User: A glutamate on one of the target's helices sits in the midst of this site, ringed by basic and aromatic side chains from a nanobody. The target is a helix-turn-helix DNA binding domain protein from Streptomycetaceae.

Target sequence: MTDYAPSPQLAEALDTYTKAQQAADVAREKLRAAVAQDLKTYDVTADAIATHLPWSGETVRGIAREYDVPRKRKPTVKSIKPKKRTAGGGASG

Starting nanobody: QLQLVESGGGLVQAGGSMRLSCAASRNIVKLWMGWHRQAPGKQRELVAKIAYGYIEQADSVKGRFTISRDNTKNTVYLQMNSLKVEDTAVYYCAARDGRGDDLYWGQGTQVTVSS

Computed backbone of the complex, before any changes:
């Protein structure tokens, strides 16, 4: 046999496998979209929502960036009550 | 290492149509590709994205915009119909590996809708 073409069994199995991989990738994308929607809807942090997911808070923050999720709550601290902090070049003590 | 080049923007009357194209420097079959837009003084927003026949669209453009792709040309299109002045923005092509988190961006193309 000098010419090879995949058998019908191989072709069918490859098609099934390819479709399953694509379905999984689509499901992952739908989960990402649902995460983005919850971030828009609720006052929840990326780290908090990640405790319900197979993903880290950093992955959830990446989702938020892709979906342009606006920050829901801004710090209420204006110049009138600044939190004091030690500067990196400050002296000890 | 992915370059995205947008084309097709310009000036159009309200109610008109326009098609944007985004050509990628490599095969797009496994990429999530899409369009974001940023109007003056507004936050950037995702408009639509596509992979594997799966499409997401912003509610503000549903029924008016259609995203599509041609894998043989490594190109994604945004067909914009029934354009409104509010659609005026810089439109950016974006892509991400299907299982990655890093977005790649085009340079942007201006769409201006006049009344």
């Amino acid at each position: 046999m000098t010419d090879y073409a995949p058998s019908p069994q191989l072709a069918e199995a490859l098609d099934t496998y390819t479709k399953a991989q694509q379905a999984a990738d689509v499901a992952r994308e739908k989960l990402r979209a649902a995460v983005a929607q919850d971030l828009k809807t609720y006052d929840v942090t990326a780290d908090a929502i990640a405790t319900h997911l197979p993903w880290s808070g950093e992955t959830v923050r990446g989702i938020a960036r892709e979906y342009d999720v606006p920050r829901k709550r801004k710090p209420t601290v204006k110049s009138i009550k600044p939190k004091k902090r030690t500067a990196g070049g400050g002296a000890s003590g | 290492q992915l370059q995205l080049v947008e084309s097709g923007g310009g000036l159009v009357q309200a109610g008109g149509s326009m098609r944007l194209s985004c050509a990628a420097s490599r095969n797009i079959v496994k990429l999530w590709m899409g369009w974001h837009r940023q109007a003056p003084g507004k936050q950037r927003e995702l408009v639509a994205k596509i992979a594997y026949g799966y499409i997401e669209q912003a509610d503000s453009v549903k029924g008016r915009f259609t995203i599509s792709r041609d894998n043989t040309k490594n190109t994604v299109y945004l067909q914009m119909n029934s354009l409104k002045v509010e659609d005026t923005a810089v439109y950016y092509c974006a892509a991400r590996d299907g299982r990655g988190d890093d977005l790649y961006w085009g340079q942007g193309t201006q769409v201006t809708v006049s009344s």

How do they meet?

Model: Numbering sequentially along each chain, that glutamate is Glu29. The nanobody's CDR loops cover its helix and reach target Glu66 and Tyr67, while the framework meets target Asp68. All structures and binding effects here are computed, not measured, and may be mistaken.

User: The first trial changes tyrosine 52 to leucine in CDR2 and arginine 96 to lysine in CDR3. Tyr52 rests on target Gln22, Asp25 and Val26, while Arg96 forms salt bridges with target Glu29 and Glu66. Does the pair gain affinity?

Model: No, it reduces predicted affinity, and no reliable bound arrangement emerges. Lysine keeps the charge, so the loss may reflect arginine's shape, tyrosine's ring or both.

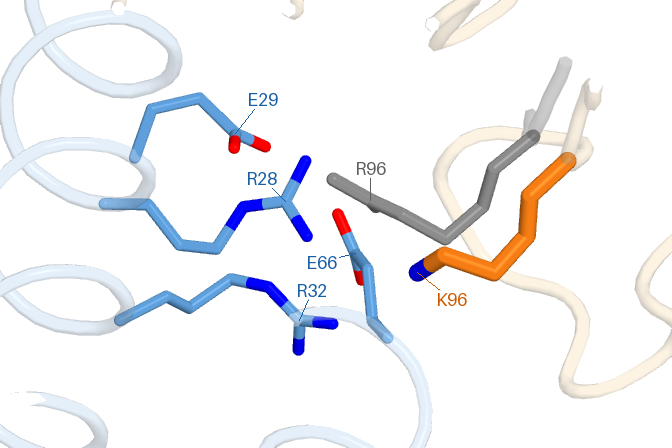
Arginine 96 to lysine, with the old side chain in gray, the new one in orange, and target Arg28, Glu29, Arg32 and Glu66 in blue. The close-ups each come from a single predicted structure, whose polar contacts are dashed; the text goes by what most predictions agree on, which may be fewer bonds.

User: Lys49 in CDR2 pairs with target Glu29 and Glu66, hydrogen bonds to target Tyr67 and lies near target Arg32. Can lysine 49 to leucine be regarded as beneficial?

Model: No, it is predicted to be highly detrimental. The new contacts are uncertain, but leucine cannot form salt bridges, which probably leaves the glutamates short of a partner.

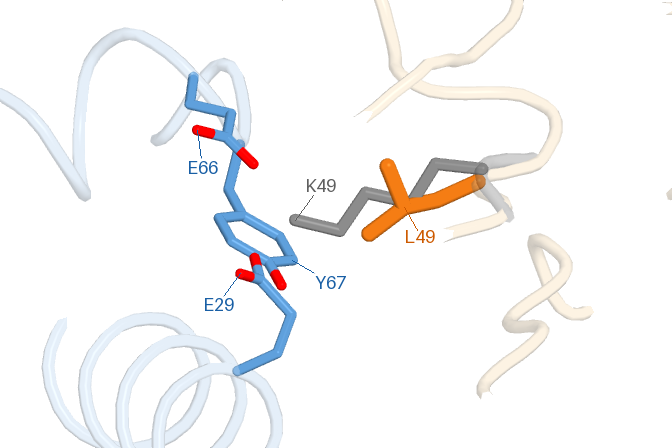
Lysine 49 to leucine, overlaid on the earlier design's pose, with target Glu29, Glu66 and Tyr67.

User: Now lysine 49 to leucine comes with aspartate 101 to asparagine in CDR3, where Asp101 forms salt bridges with target Arg28 and Arg32. How well does this nanobody bind?

Model: Probably about as well as the starting design, which remains the best design so far. Leu49 lies against target Tyr67, Asn101 hydrogen bonds to the backbone of target Glu58, and binder Trp32 shifts from target Glu29 to Glu66. Since leucine alone fares so poorly, the asparagine appears to compensate, perhaps by restoring the nanobody's net charge.

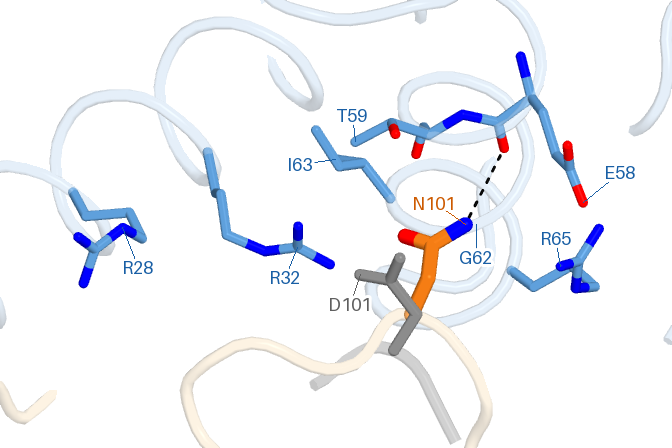
Aspartate 101 to asparagine, with target residues including Arg28, Arg32 and Glu58.

User: Besides pairing with the glutamates, binder Arg96 presses against target Arg32 and Glu66. Does arginine 96 to histidine sacrifice binding strength?

Model: Yes, a great deal of predicted strength is lost, and the nanobody has no clear placement. Histidine is shorter and mostly neutral, so it probably cannot link the glutamates.

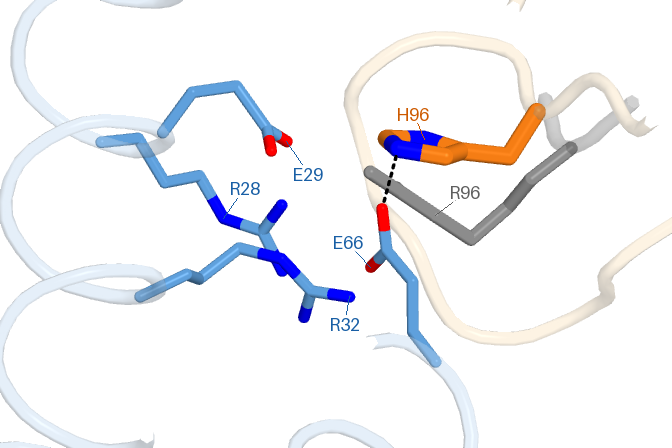
Arginine 96 to histidine, with target Arg28, Glu29, Arg32 and Glu66.

User: Binder Arg96 also sits near the like charges of target Arg28 and Arg32. Give a verdict on arginine 96 to glutamine: tighter, looser or the same?

Model: Much looser, in the prediction, with no dependable contacts to inspect. Any relief from repulsion seems to be outweighed by giving up the salt bridges.

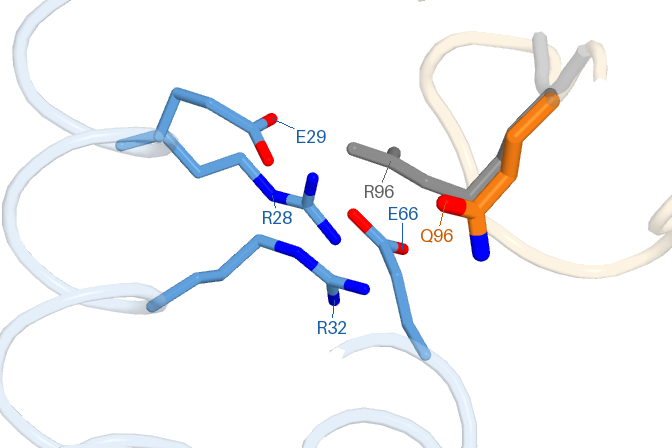
Arginine 96 to glutamine, overlaid on the earlier design's pose, with target Arg28, Glu29, Arg32 and Glu66.

User: Arginine 96 to aspartate reverses the charge lying between those target arginines and glutamates. How does it change affinity?

Model: It probably lowers it sharply. The bound geometry is unresolved, but an acid here would plausibly repel target Glu29 and Glu66 more than it attracts the arginines.

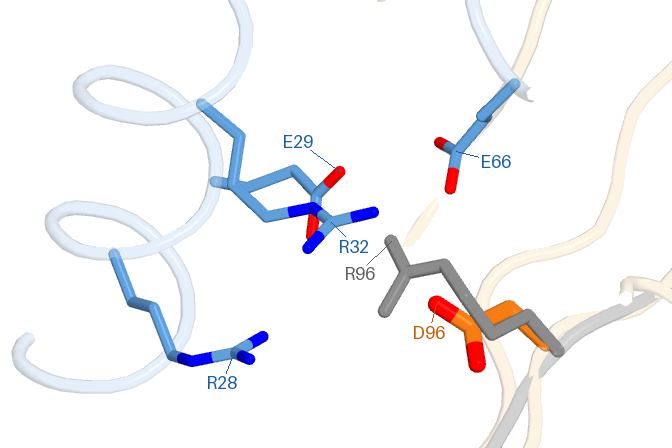
Arginine 96 to aspartate, set on the earlier design's pose, with target Arg28, Glu29, Arg32 and Glu66.

User: Take lysine 49 to asparagine with arginine 99 to histidine. Lys49 pairs with the target glutamates, and Arg99 in CDR3 with target Asp25. Is this a gain in affinity?

Model: No, computed affinity falls steeply, and no convincing complex forms. Stripping positive charge from opposite these acids is the likely cause, though neither change can be singled out.

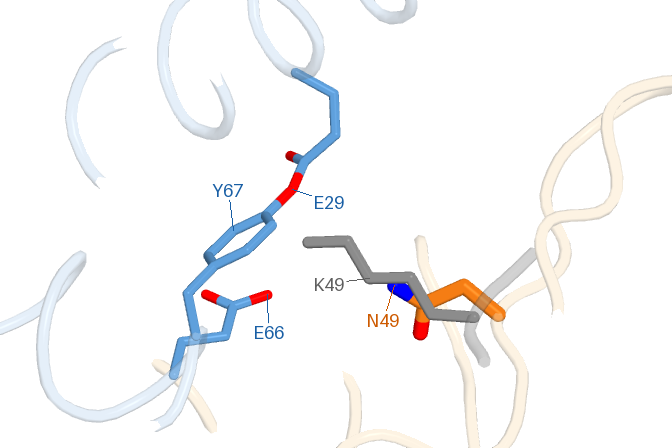
Lysine 49 to asparagine, with target Glu29, Glu66 and Tyr67.

User: Arginine 96 to tyrosine puts a ring where the arginine lies against target Arg32 and Glu66. Is that beneficial for engaging the target?

Model: No, it is expected to be detrimental, though less so than histidine, glutamine or aspartate. The ring might recover some packing, but its position is too uncertain to tell.

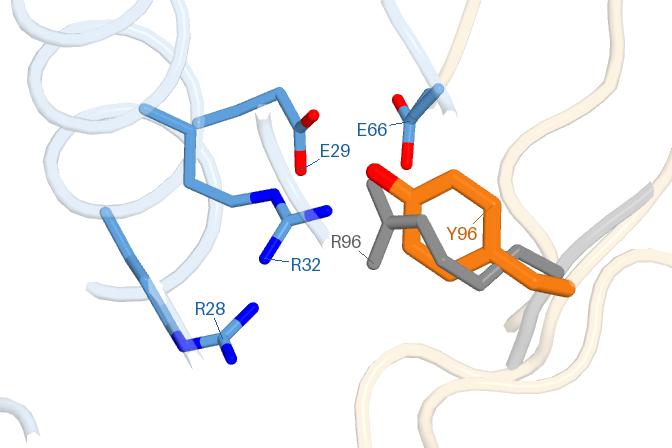
Arginine 96 to tyrosine, overlaid on the earlier design's pose, with target Arg28, Glu29, Arg32 and Glu66.

User: After arginine 96 to valine, at the same contact with target Glu29 and Glu66, how well does the nanobody bind?

Model: Probably far less well than before. There is no trustworthy structure, but a short, nonpolar side chain presumably lacks both the reach and the charge for those glutamates.

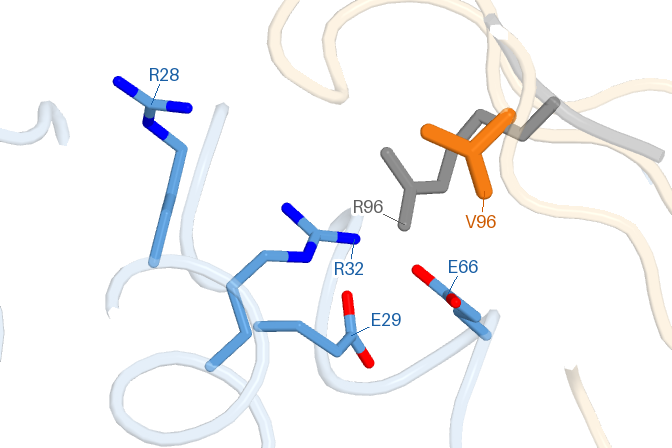
Arginine 96 to valine, with target Arg28, Glu29, Arg32 and Glu66.

User: Trp32 in CDR1 lies against target Glu29 and hydrogen bonds to it, sharing that partner with binder Arg96. Does tryptophan 32 to asparagine, together with arginine 96 to tryptophan, sacrifice strength?

Model: Yes, modelled strength is sacrificed, and the fit is left in doubt. Losing the arginine's salt bridges could be enough to explain it, so the asparagine's effect is unknown.

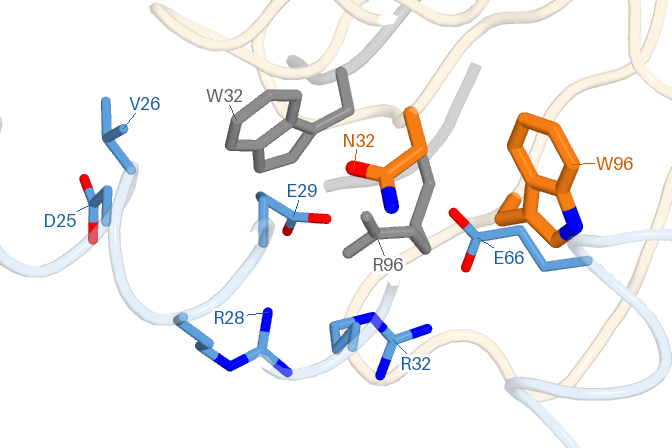
Arginine 96 to tryptophan and tryptophan 32 to asparagine, with target residues including Asp25, Glu29, Arg32 and Glu66.

User: Tyr54 in CDR2 covers target Val26, Glu29 and Lys30, near the salt bridges of binder Lys49. What is the verdict on lysine 49 to arginine plus tyrosine 54 to valine?

Model: Looser, as predicted, without a well-defined complex. The charge survives, so arginine may be too bulky, valine may cover too little of the helix, or both.

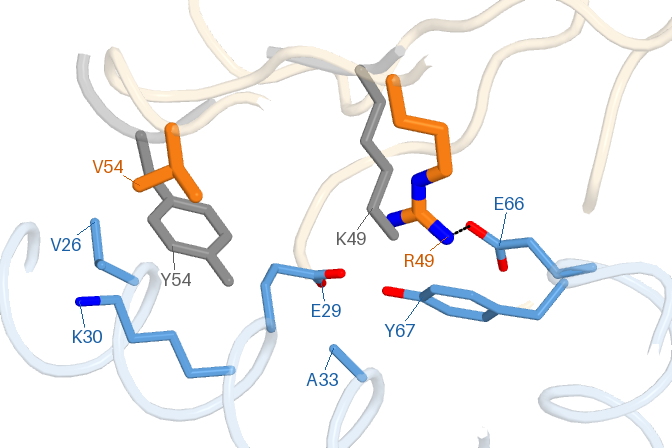
Lysine 49 to arginine and tyrosine 54 to valine, with target residues including Val26, Glu29, Lys30 and Glu66.

User: Tryptophan 32 to phenylalanine removes the ring nitrogen that can hydrogen bond to target Glu29. How does it change affinity?

Model: It probably raises it, and this becomes the best design so far. Phe32 loses the hydrogen bond but rests against both target Asp25 and Glu29. The smaller ring may sit more snugly along the helix.

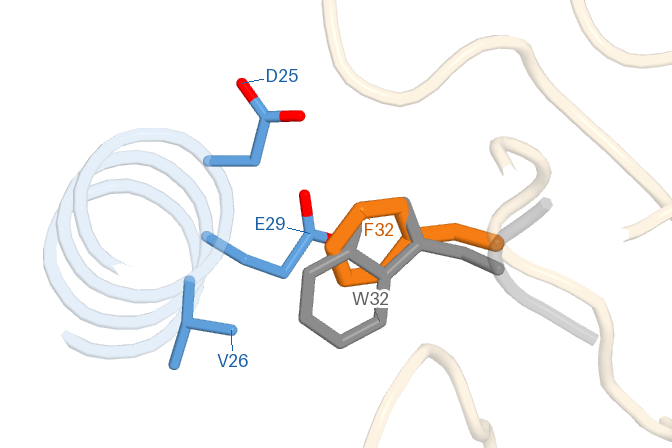
Tryptophan 32 to phenylalanine, with target Asp25, Val26 and Glu29.

User: With Phe32 kept, consider glycine 98 to alanine in CDR3, where the glycine makes a backbone hydrogen bond to target Arg28. Is that a gain-of-affinity substitution?

Model: Yes, predicted affinity improves, and Ala98 is carried forward. The backbone bond persists and the alanine meets target Asp25. Binder Phe32 lets go of that aspartate, while binder Lys49 settles against target Tyr67. The methyl group may fill a small gap or steady the loop.

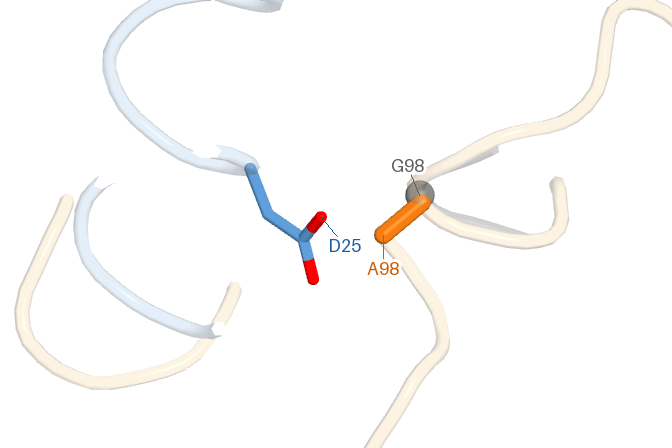
Glycine 98 to alanine, with target Asp25.

User: Binder Phe32 now leans on target Glu29. Can phenylalanine 32 to tyrosine be regarded as beneficial?

Model: No, it is predicted to be detrimental, so Phe32 stays. Tyr32 keeps that contact and adds a hydrogen bond to the backbone of target Asp25, but binder Lys49 loses its packing against target Glu29 and Tyr67. Making room for the hydroxyl may disturb the neighboring fit.

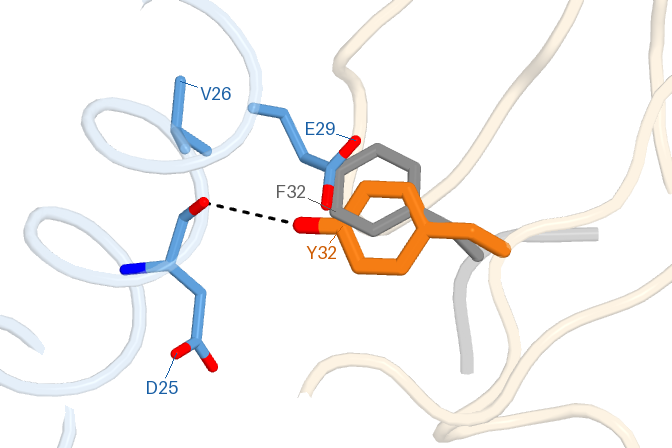
Phenylalanine 32 to tyrosine, with target Asp25, Val26 and Glu29.

User: Next come tyrosine 54 to tryptophan and glutamate 56 to leucine, both in CDR2. Tyr54 covers target Val26, Glu29 and Lys30. Glu56 touches and hydrogen bonds to target Tyr67, close to the like charge of target Glu29. How well does this version bind?

Model: Probably better than before, and both changes join the best design so far. Trp54 covers the same residues and Leu56 stays against Tyr67. Binder Phe32 regains target Asp25, although hydrogen bonds to target Tyr67 and Arg28 are lost. A broader ring, less charge repulsion or both could explain the gain.

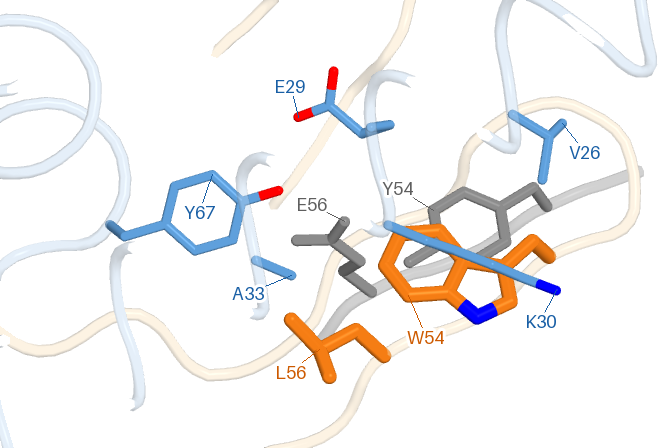
Tyrosine 54 to tryptophan and glutamate 56 to leucine, with target Val26, Glu29, Lys30, Ala33 and Tyr67.

User: Binder Tyr52 spans target Gln22, Asp25 and Val26, and now hydrogen bonds to the aspartate. Does tyrosine 52 to threonine sacrifice strength?

Model: Yes, the expected loss is large, so Tyr52 stays. Thr52 reaches only target Gln22, suggesting that it is too short to replace the ring along the helix.

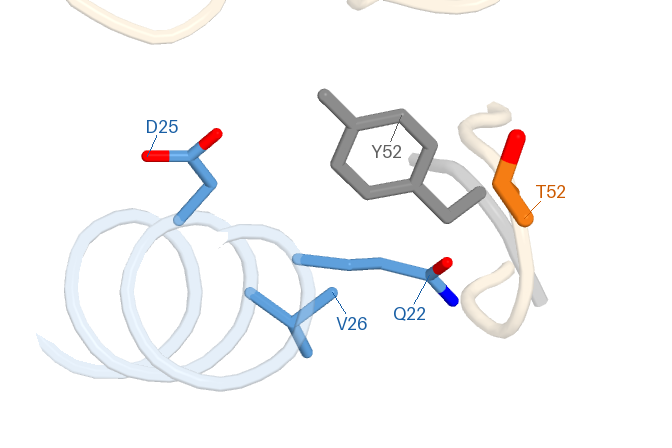
Tyrosine 52 to threonine, with target Gln22, Asp25 and Val26.

User: Binder Lys49 lies against target Glu29 and Tyr67 and still pairs with target Glu29 and Glu66. Is lysine 49 to tyrosine tighter, looser or the same?

Model: Far looser, by prediction, so Lys49 stays. Tyr49 touches Tyr67 and hydrogen bonds to Glu66, but these neutral contacts apparently cannot replace the salt bridges.

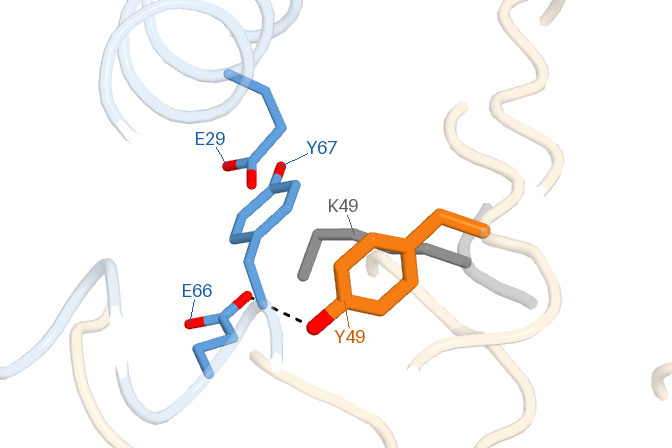
Lysine 49 to tyrosine, with target Glu29, Glu66 and Tyr67.

User: Which design is best overall?

Model: The one combining tryptophan 32 to phenylalanine, tyrosine 54 to tryptophan, glutamate 56 to leucine and glycine 98 to alanine. It is predicted to bind far better than the start, with moderate confidence in its interface.

Final nanobody: QLQLVESGGGLVQAGGSMRLSCAASRNIVKLFMGWHRQAPGKQRELVAKIAYGWILQADSVKGRFTISRDNTKNTVYLQMNSLKVEDTAVYYCAARDARGDDLYWGQGTQVTVSS

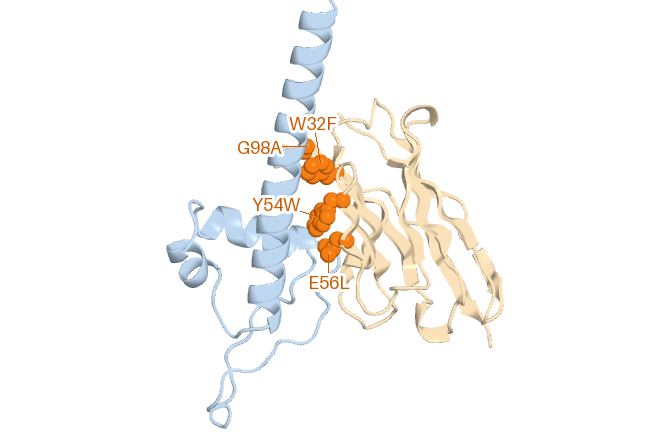
The whole final complex, with the target in pale blue, the binder in pale orange and the side chains that differ from the start as orange spheres.

User: What does this target want from a binder?

Model: The predictions favor positive charge facing target Glu29 and Glu66, supplied by binder Lys49 and Arg96. Every variant replacing Arg96 fares worse, and losing Lys49 is tolerated only when leucine there is accompanied by binder Asn101.

Around those charges, they favor close packing: binder Phe32 over tryptophan or tyrosine, the ring of Tyr52 along the helix, and a small Ala98 against target Asp25. A broad Trp54 and a nonpolar Leu56 are favored as a pair. Binder Arg99 pairs with target Asp25, and framework His36, Arg44 and Leu46 hold target Asp68, though no trial isolates their worth.

The predictions argue against removing or reversing the central charges, shrinking binder position 52, and assuming that an extra hydrogen bond will make up for lost packing.